The target is UPF0250 protein Q7C_1169.

Target sequence: MTTPEQPDTLLEFPCQYPVKVMGESHADFSDLVVKIIRRHADDVSDNAVRTRQSSGGKYSSVTVTITATSKAQLDAIYQDLTAEPRVKYAL

Starting nanobody sequence: QWQLVESGGGLVQAGGSLRLSCTASGFPVIEVMMGWYRQTAGNEREWVAFINMLGFLMYADSVKGRFTISRDNAKNTVYLQMNSLKPEDTAVYYCAAEDLGRDEISWGQGTPVTVSS

Co-folded model of the target and the binder:
């Protein structure tokens, strides 16, 4: 109960996976997010990317839908995203 | 219809624990991003914890090490275990289900938590 006991995913690969990333609003934030994700996912088209601003405009949410091929691929993406100082959250 | 029902809120002394539950109907919790937000009077809702479809967990800095989110797929339920509670944790806690493909968030009714000093 105290820690998560479900490290395994129930996702079946390959699958379409929406990676949601939040950070402070800047003109190049979506480009930064896409660049990081592309280190691990070759097939990211422009129309796979959605950007929204929070109410007030302080934060942006970027959702990049990828064809995820493995848990290891997703783990590597999240590791790189959370290491980026401009990324507030990766979900 | 998609519904979320929270339970487990209440009054607790500082240092105590509560476990919040969120039972979903109309969709499997494993297929969406599930989370907990909280709201104090006069402020916007702030996120507290998320669990995504991959099972990755994410916590706000203010709750790391004290709160744990978990998911029971058989009961279609998400939990928030809140330990070492502080008066500043006092808020209405909301369960949220986010379908990123539909750009849609479903909310529960909220469950109040009061932490007395």
């Amino acid at each position: 109960m105290t820690t998560p006991e479900q490290p395994d995913t129930l996702l079946e690969f390959p699958c379409q996976y929406p990676v949601k990333v939040m950070g402070e609003s800047h003109a190049d934030f979506s480009d930064l997010v896409v660049k990081i994700i592309r280190r691990h996912a070759d097939d990211v088209s422009d129309n796979a990317v959605r950007t929204r601003q929070s109410s007030g405009g302080k934060y942006s949410s970027v959702t990049v839908t990828i064809t995820a091929t493995s848990k290891a691929q997703l783990d590597a993406i999240y590791q790189d995203l959370t290491a980026e100082p401009r990324v507030k959250y990766a979900l | 219809q998609w519904q979320l029902v929270e339970s487990g809120g209440g009054l607790v002394q500082a240092g105590g624990s509560l476990r919040l539950s969120c039972t979903a109907s109309g969709f499997p919790v494993i297929e969406v991003m599930m989370g907990w937000y909280r709201q104090t009077a006069g402020n916007e809702r702030e996120w507290v914890a998320f669990i995504n479809m991959l099972g990755f967990l994410m916590y706000a800095d203010s709750v790391k090490g004290r709160f744990t989110i978990s998911r029971d797929n058989a009961k279609n339920t998400v939990y928030l275990q809140m330990n070492s509670l502080k008066p500043e944790d006092t808020a209405v806690y909301y369960c949220a289900a986010e379908d990123l493909g539909r750009d849609e968030i479903s909310w529960g009714q909220g469950t109040p938590v009061t932490v007395s000093s």

None of these binders has been made or assayed, so every structure and binding effect is a prediction.

What does p.Ile30Leu do in the nanobody's CDR1 loop? The starting design, our incumbent, cannot be placed reliably on the target, so Ile30 (numbering is sequential along each chain) has no assignable contacts.

Result: The substitution is predicted to be neutral, and the incumbent stays. Moving a methyl branch leaves the binding mode unresolved.

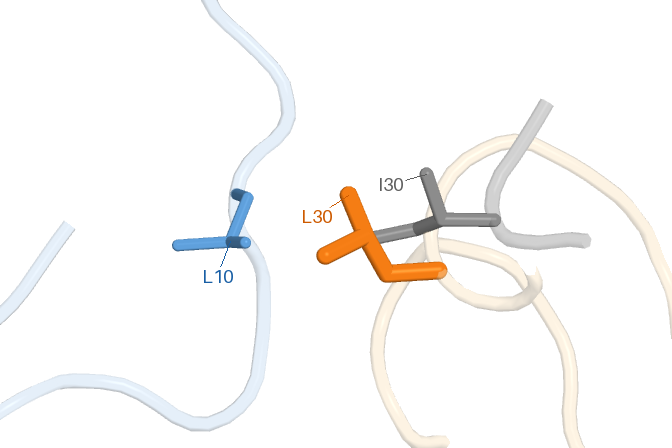
The p.Ile30Leu site with target Leu10, showing the old side chain in gray, the new in orange and the target in blue. Only one of the repeated predictions is pictured each time, with dashes for its possible hydrogen bonds; the text goes by what most predictions agree on, which may be fewer bonds.

What if p.Asp103Tyr replaces a CDR3 acid, whose partners are also unknown, with an aromatic ring?

Result: Predicted affinity is lower, so Asp103 remains. The charge may matter, but there is no dependable model of the complex to explain the loss.

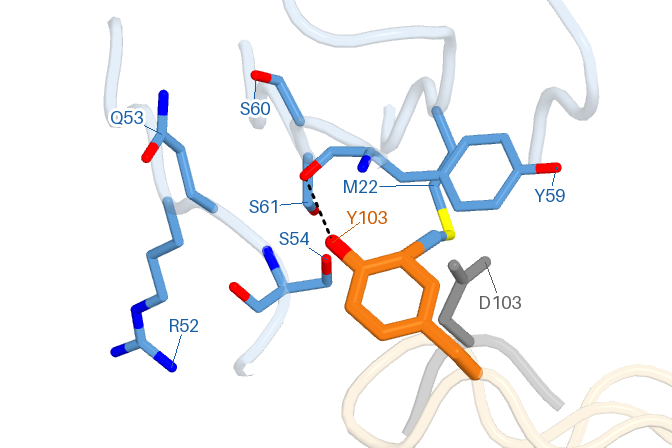
The p.Asp103Tyr site, with the old binder laid onto the new pose and target residues including Met22, Arg52 and Tyr59.

How does p.Asn52Met + p.Leu100Val fare? It removes a CDR2 amide and shortens a CDR3 side chain, neither with defined contacts.

Result: The variant underperforms in silico and is dropped. Its placement is still uncertain, and the two effects cannot be separated.

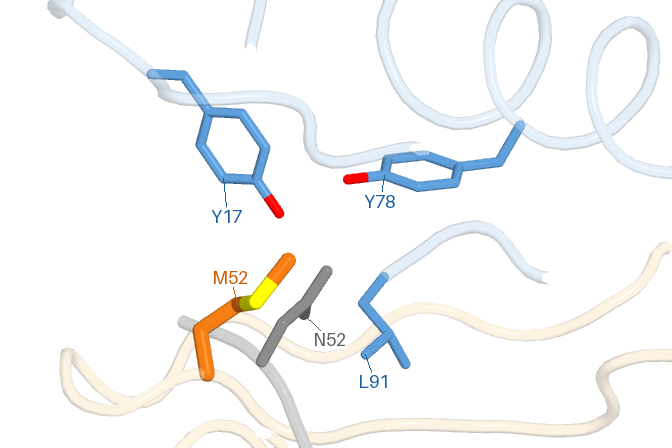
The p.Asn52Met site with target Tyr17, Tyr78 and Leu91.

What follows from p.Phe56Arg, which swaps a CDR2 ring of unknown contacts for a long, positively charged side chain?

Result: This is a predicted gain, and the variant becomes the incumbent. The nanobody now has a well-defined pose, with Arg56 lying against Tyr78 on a target helix and hydrogen bonding to the backbone of target Ala90. Arginine probably suits this spot because it combines a packing surface with hydrogen-bond donors that phenylalanine lacks.

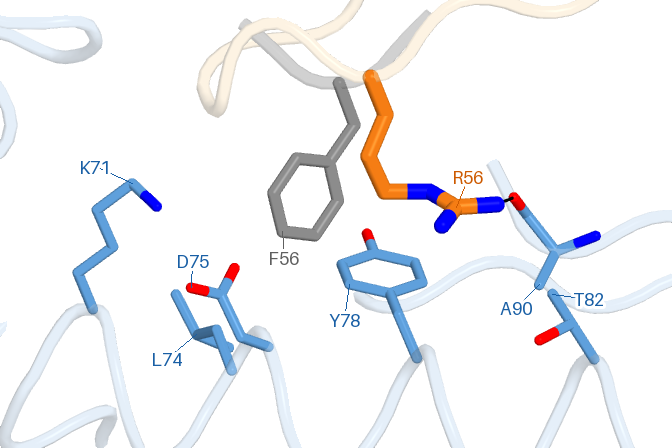
The p.Phe56Arg site with target residues including Asp75, Tyr78, Thr82 and Ala90.

Where does p.Leu54Tyr + p.Gly101Asp lead? In CDR2, Leu54 nestles among target Thr9, Leu11, Tyr17, Leu74 and Tyr78, while Gly101 in CDR3 grazes target Pro18 and Arg50.

Result: Predicted affinity is about the same, and the incumbent stands. Tyr54 keeps most of the packing and hydrogen bonds to target Asp75 and the Lys71 backbone. However, Asp101 finds no lasting partner, and binder Met53 loses its backbone hydrogen bond to target Thr9. These changes may cancel out.

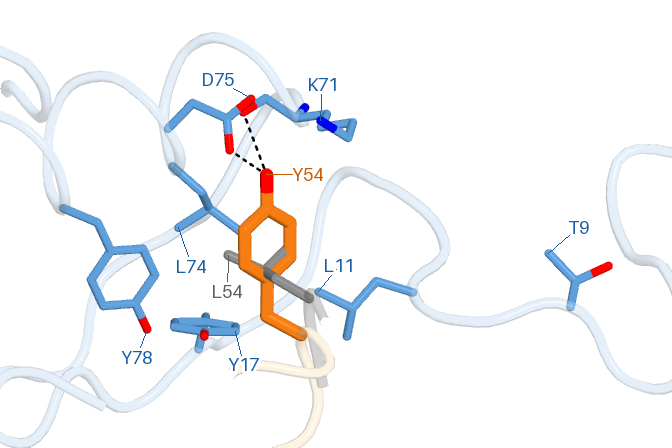
The p.Leu54Tyr site with target residues including Leu11, Lys71, Asp75 and Tyr78.

What happens when p.Gly55Arg adds a large side chain to a CDR2 position that only brushes target Asp8?

Result: The substitution is neutral in silico and is not kept. Arg55 makes no persistent contact, which suggests its charge goes unused. Binder Met33 and Tyr59 gain contacts with target Lys20 and Tyr89, respectively, while binder Leu54 loses target Thr9 and Tyr78.

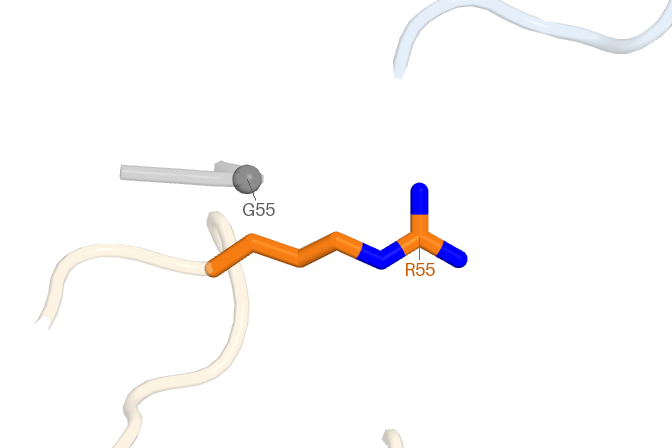
The p.Gly55Arg site, with no target residue near enough to draw.

What should we expect of p.Leu54Val + p.Arg102Pro? Binder Leu54 sits in the largely hydrophobic patch around target Leu11, Leu74 and Tyr78, whereas Arg102 in CDR3 has no stable target partner.

Result: The predicted loss is large, the pose becomes unreliable, and the pair is discarded. Valine may be too short to fill the patch, or proline may distort CDR3.

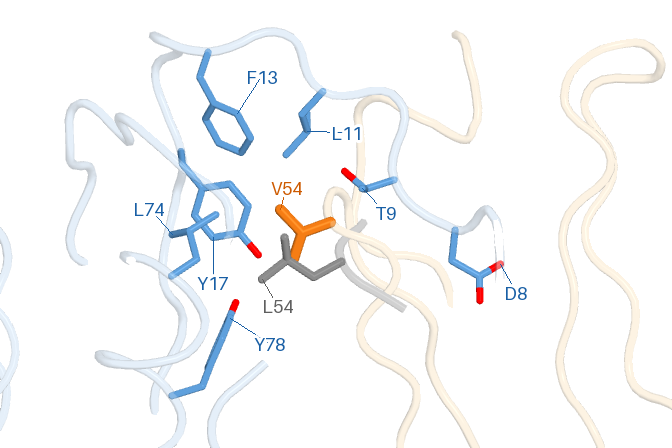
The p.Leu54Val site with target residues including Leu11, Tyr17, Leu74 and Tyr78.

How does CDR3 respond to p.Leu100Tyr + p.Arg102Tyr? Its Leu100 rests on target Pro18, and its Arg102 has no regular hold on the target.

Result: Predicted binding hardly changes, so the incumbent is retained. Tyr100 still meets target Pro18 and Tyr102 stays unengaged, so the rings seem to add little. New packing of binder Met33 on target Lys20, and of binder Asn52 on target Leu91, brings no clear advantage.

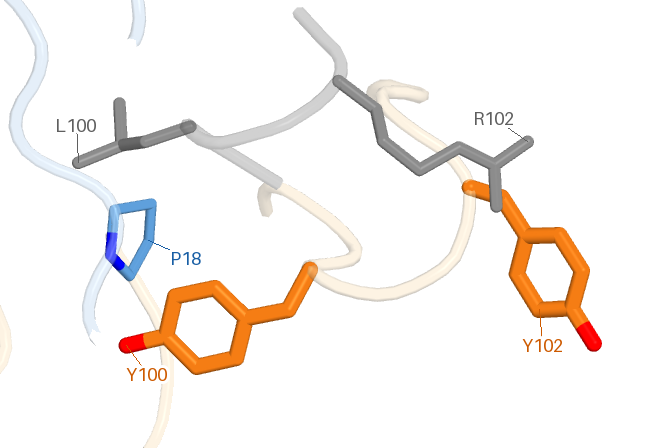
The p.Leu100Tyr + p.Arg102Tyr sites with target Pro18, the old binder laid onto the new pose.

What comes of trimming CDR1 with p.Ile30Val + p.Met33Val? Binder Ile30 leans on target Leu10, and binder Met33 on target Leu91.

Result: The variant is predicted to bind more tightly and takes over as incumbent. Val30 still reaches target Leu10, while Val33 only skims target Leu91. Binder Leu100 now packs against that leucine and forms a backbone hydrogen bond to target Arg50. Less bulk may let CDR3 settle closer, though neither substitution can be credited alone.

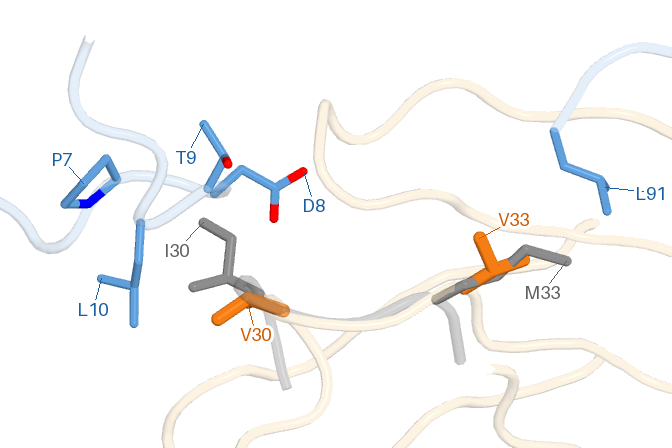
The p.Ile30Val + p.Met33Val sites with target residues including Leu10 and Leu91.

What about p.Leu54His + p.Glu98Arg? Binder Leu54 contacts target Leu11, Leu74 and Tyr78, and Glu98 in CDR3 forms a salt bridge with target Lys20.

Result: Predicted affinity is far lower, and both are rejected. His54 loses target Leu11 but stays in the patch and hydrogen bonds to target Asp75. Arg98 reaches target Leu91 but puts a positive charge beside target Lys20. Turning attraction into repulsion is the likelier cause, although histidine may contribute.

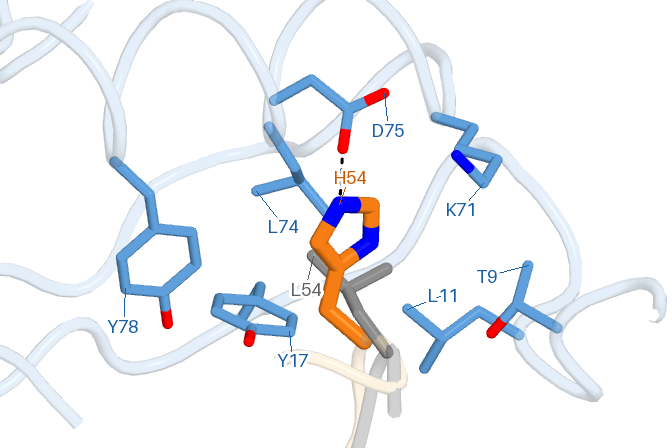
The p.Leu54His site with target residues including Tyr17, Leu74, Asp75 and Tyr78.

How does CDR2 take two leucines, p.Asn52Leu + p.Met53Leu? Binder Asn52 hydrogen bonds to target Tyr17 and Tyr78. Binder Met53 rests on target Tyr17, with a backbone hydrogen bond to target Thr9.

Result: The variant is predicted to bind more weakly, and the incumbent holds. Leu52 packs against target Tyr78 and Leu91 without the hydrogen bonds, and Leu53 keeps only target Tyr17. The nanobody shifts: its Arg56 trades target Ala90 for a salt bridge with target Asp75, while its Leu54 and Met58 leave target Leu11 and Tyr89, respectively. The lost hydrogen bonds may have kept the loop aligned.

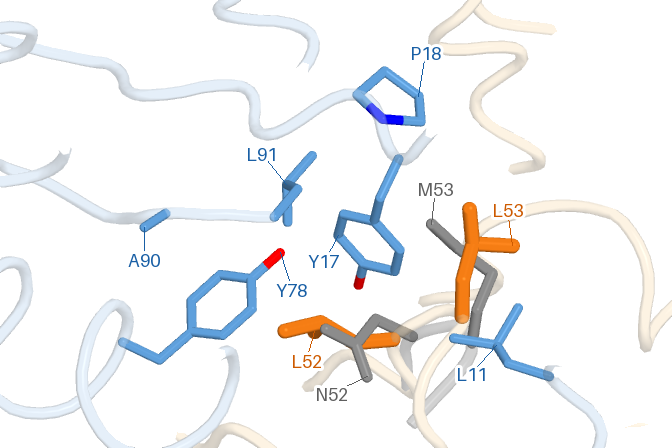
The p.Asn52Leu + p.Met53Leu sites with target residues including Tyr17, Tyr78 and Leu91.

Which way does p.Leu54Phe + p.Leu100Asp go? Binder Leu54 occupies its hydrophobic patch, while binder Leu100 lies across target Pro18, Lys20 and Leu91, its backbone bonded to target Arg50.

Result: The pair is predicted to be strongly deleterious and is set aside. Phe54 still packs broadly, though without target Leu11, whereas Asp100 retains only target Pro18. A short, charged side chain probably covers this mostly nonpolar surface poorly, but its effect is not isolated.

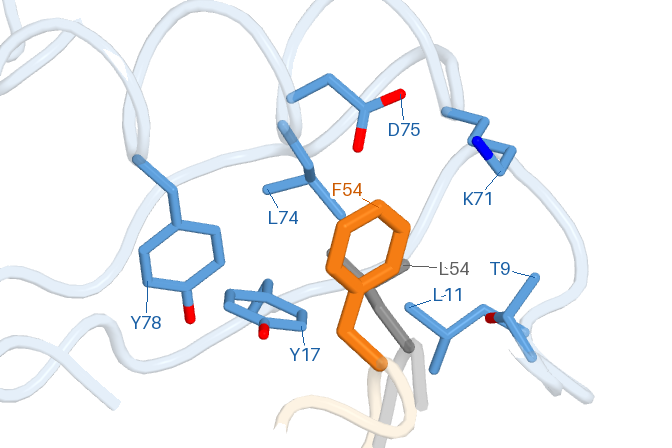
The p.Leu54Phe site with target residues including Leu11, Tyr17, Leu74 and Tyr78.

What is the effect of p.Phe50Tyr + p.Met53Gly, which adds a hydroxyl at one CDR2 position and removes the side chain at another? Binder Phe50 covers target Tyr89 and Leu91, and binder Met53 engages target Thr9 and Tyr17.

Result: The variant underperforms in silico by a wide margin and goes no further. Tyr50 keeps only target Leu91, and Gly53 has no lasting contact. Binder Leu54 and Met58 again lose target Leu11 and Tyr89. Glycine may loosen the loop, or the hydroxyl may fit poorly against the target strand.

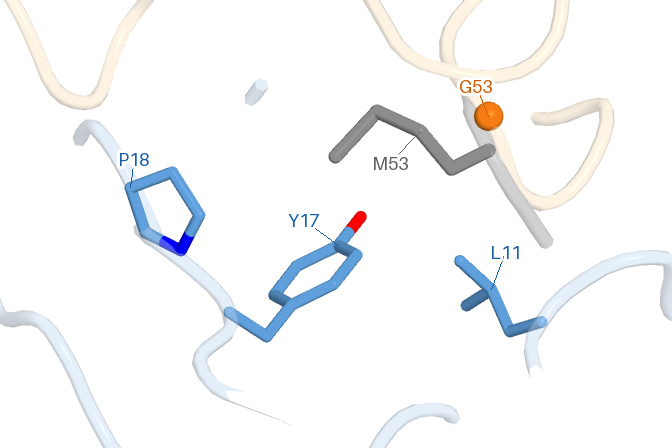
The p.Met53Gly site with target Leu11, Tyr17 and Pro18.

And if CDR2 receives two aromatic side chains, p.Asn52Trp + p.Leu54Tyr? Binder Asn52 links target Tyr17 and Tyr78 through hydrogen bonds, and binder Leu54 touches target Leu11, Leu74 and Tyr78.

Result: A large predicted loss rules out the pair, and the nanobody can no longer be placed with confidence. Tyr54 is tolerated in an earlier variant, so suspicion falls on tryptophan, which may be too bulky for the asparagine's space. The two new side chains could also crowd each other.

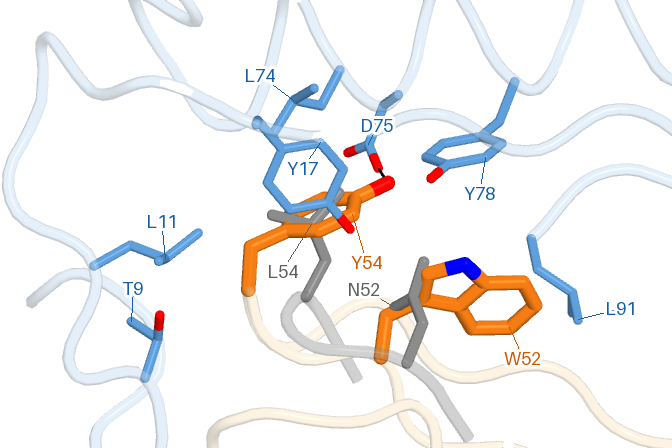
The p.Asn52Trp + p.Leu54Tyr sites with target residues including Tyr17, Leu74, Tyr78 and Leu91.

What does p.Arg56Leu change? Binder Arg56 lies along target Tyr78 and hydrogen bonds to the backbone of target Ala90.

Result: The substitution is predicted to be deleterious, so arginine stays. Leu56 still packs against target Tyr78, but the Ala90 bond is gone, as is the bond from binder Asn52 to that tyrosine. With both leucine and phenylalanine trailing arginine, this position seems to reward hydrogen bonding as well as packing.

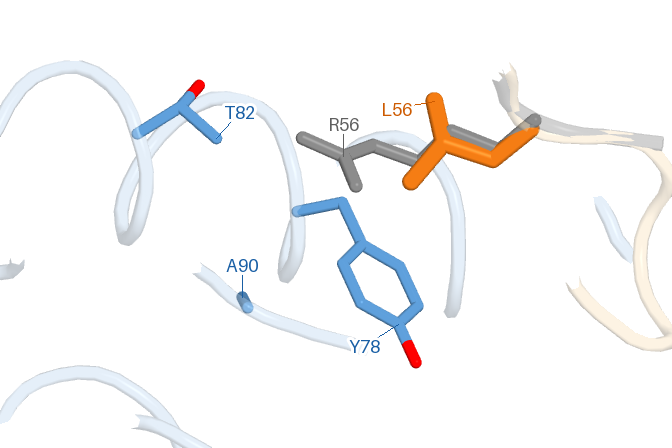
The p.Arg56Leu site with target Tyr78, Thr82 and Ala90.

How does p.Met58Ile + p.Gly101His compare? In CDR2, Met58 sits against target Tyr89, and in CDR3 the Gly101 backbone hydrogen bonds to target Arg50.

Result: The variant outperforms the incumbent in silico and replaces it. His101 packs against Gln16 and Pro18 on a target strand, while Ile58 only grazes target Tyr89, Ala90 and Leu91, and binder Leu100 gives up target Leu91. The surface covered by the histidine ring may outweigh these losses, though either substitution could be responsible.

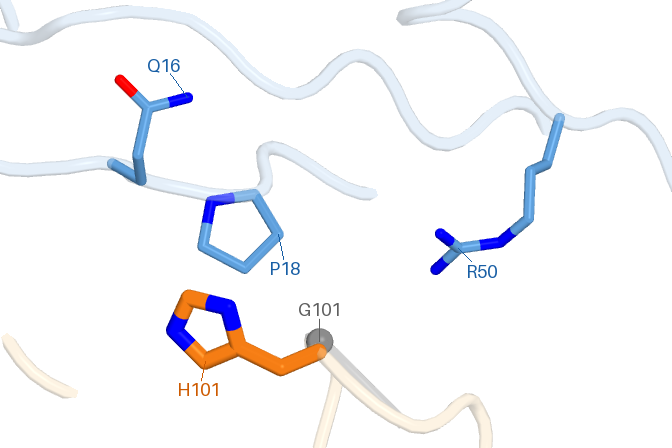
The p.Gly101His site with target Gln16, Pro18 and Arg50.

What does p.Asp103Tyr do in this background, where binder Asp103 forms a salt bridge with target Arg52?

Result: This time predicted affinity is essentially unchanged, and Asp103 is kept. Tyr103 exchanges the salt bridge for packing against target Arg50 and Thr63. Binder Ile58 settles onto target Tyr89 and Leu91, while binder Leu100 loses its backbone bond to target Arg50. The exchanges appear to balance, and the contrast with the starting design suggests that this substitution's effect depends on its surroundings.

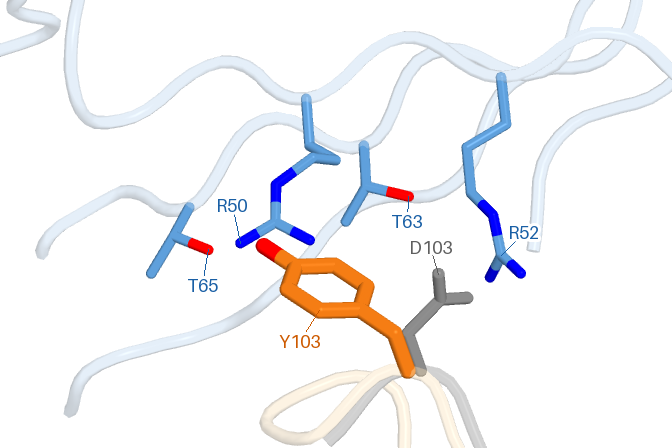
The p.Asp103Tyr site with target Arg50, Arg52, Thr63 and Thr65.

The best design in the series carries p.Ile30Val + p.Met33Val + p.Phe56Arg + p.Met58Ile + p.Gly101His. It far outperforms the start in silico, and its interface is modelled with confidence.

Final nanobody sequence: QWQLVESGGGLVQAGGSLRLSCTASGFPVVEVVMGWYRQTAGNEREWVAFINMLGRLIYADSVKGRFTISRDNAKNTVYLQMNSLKPEDTAVYYCAAEDLHRDEISWGQGTPVTVSS

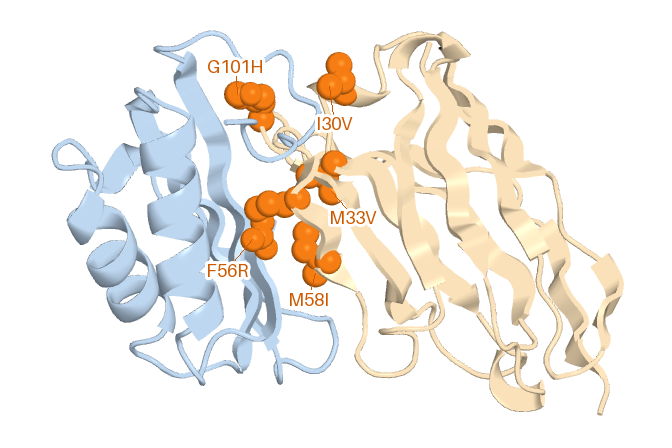
The final complex, with the target in pale blue, the binder in pale orange and the side chains that differ from the start as orange spheres.

So what does this target want from a binder? In CDR2, the predictions favor hydrophobic packing flanked by hydrogen bonds. Leucine at 54 fills the patch formed by target Leu11, Tyr17, Leu74 and Tyr78. A compact amide at 52 bonds to both tyrosines, methionine at 53 rests on target Tyr17, and arginine at 56 reaches the target's Ala90 backbone. Nearby, binder Trp47 and Phe50 cover target Tyr89, and small hydrophobic residues at CDR1 positions 30 and 33 meet target Leu10 and Leu91.

In CDR3, the predictions favor an acid at 98 facing target Lys20, a sizeable hydrophobic side chain at 100 over target Pro18, and histidine at 101 against target Gln16 and Pro18. The acid at 103 pairs with target Arg52 but appears replaceable by tyrosine in the final design, and the large side chains tried at 55 and 102 find no partner. The predictions disfavor leucine or phenylalanine at 56. Less certainly, because the evidence comes from paired substitutions, they also disfavor hydrophobic replacements at 52, glycine at 53, valine at 54, a positive charge at 98 and an acid at 100.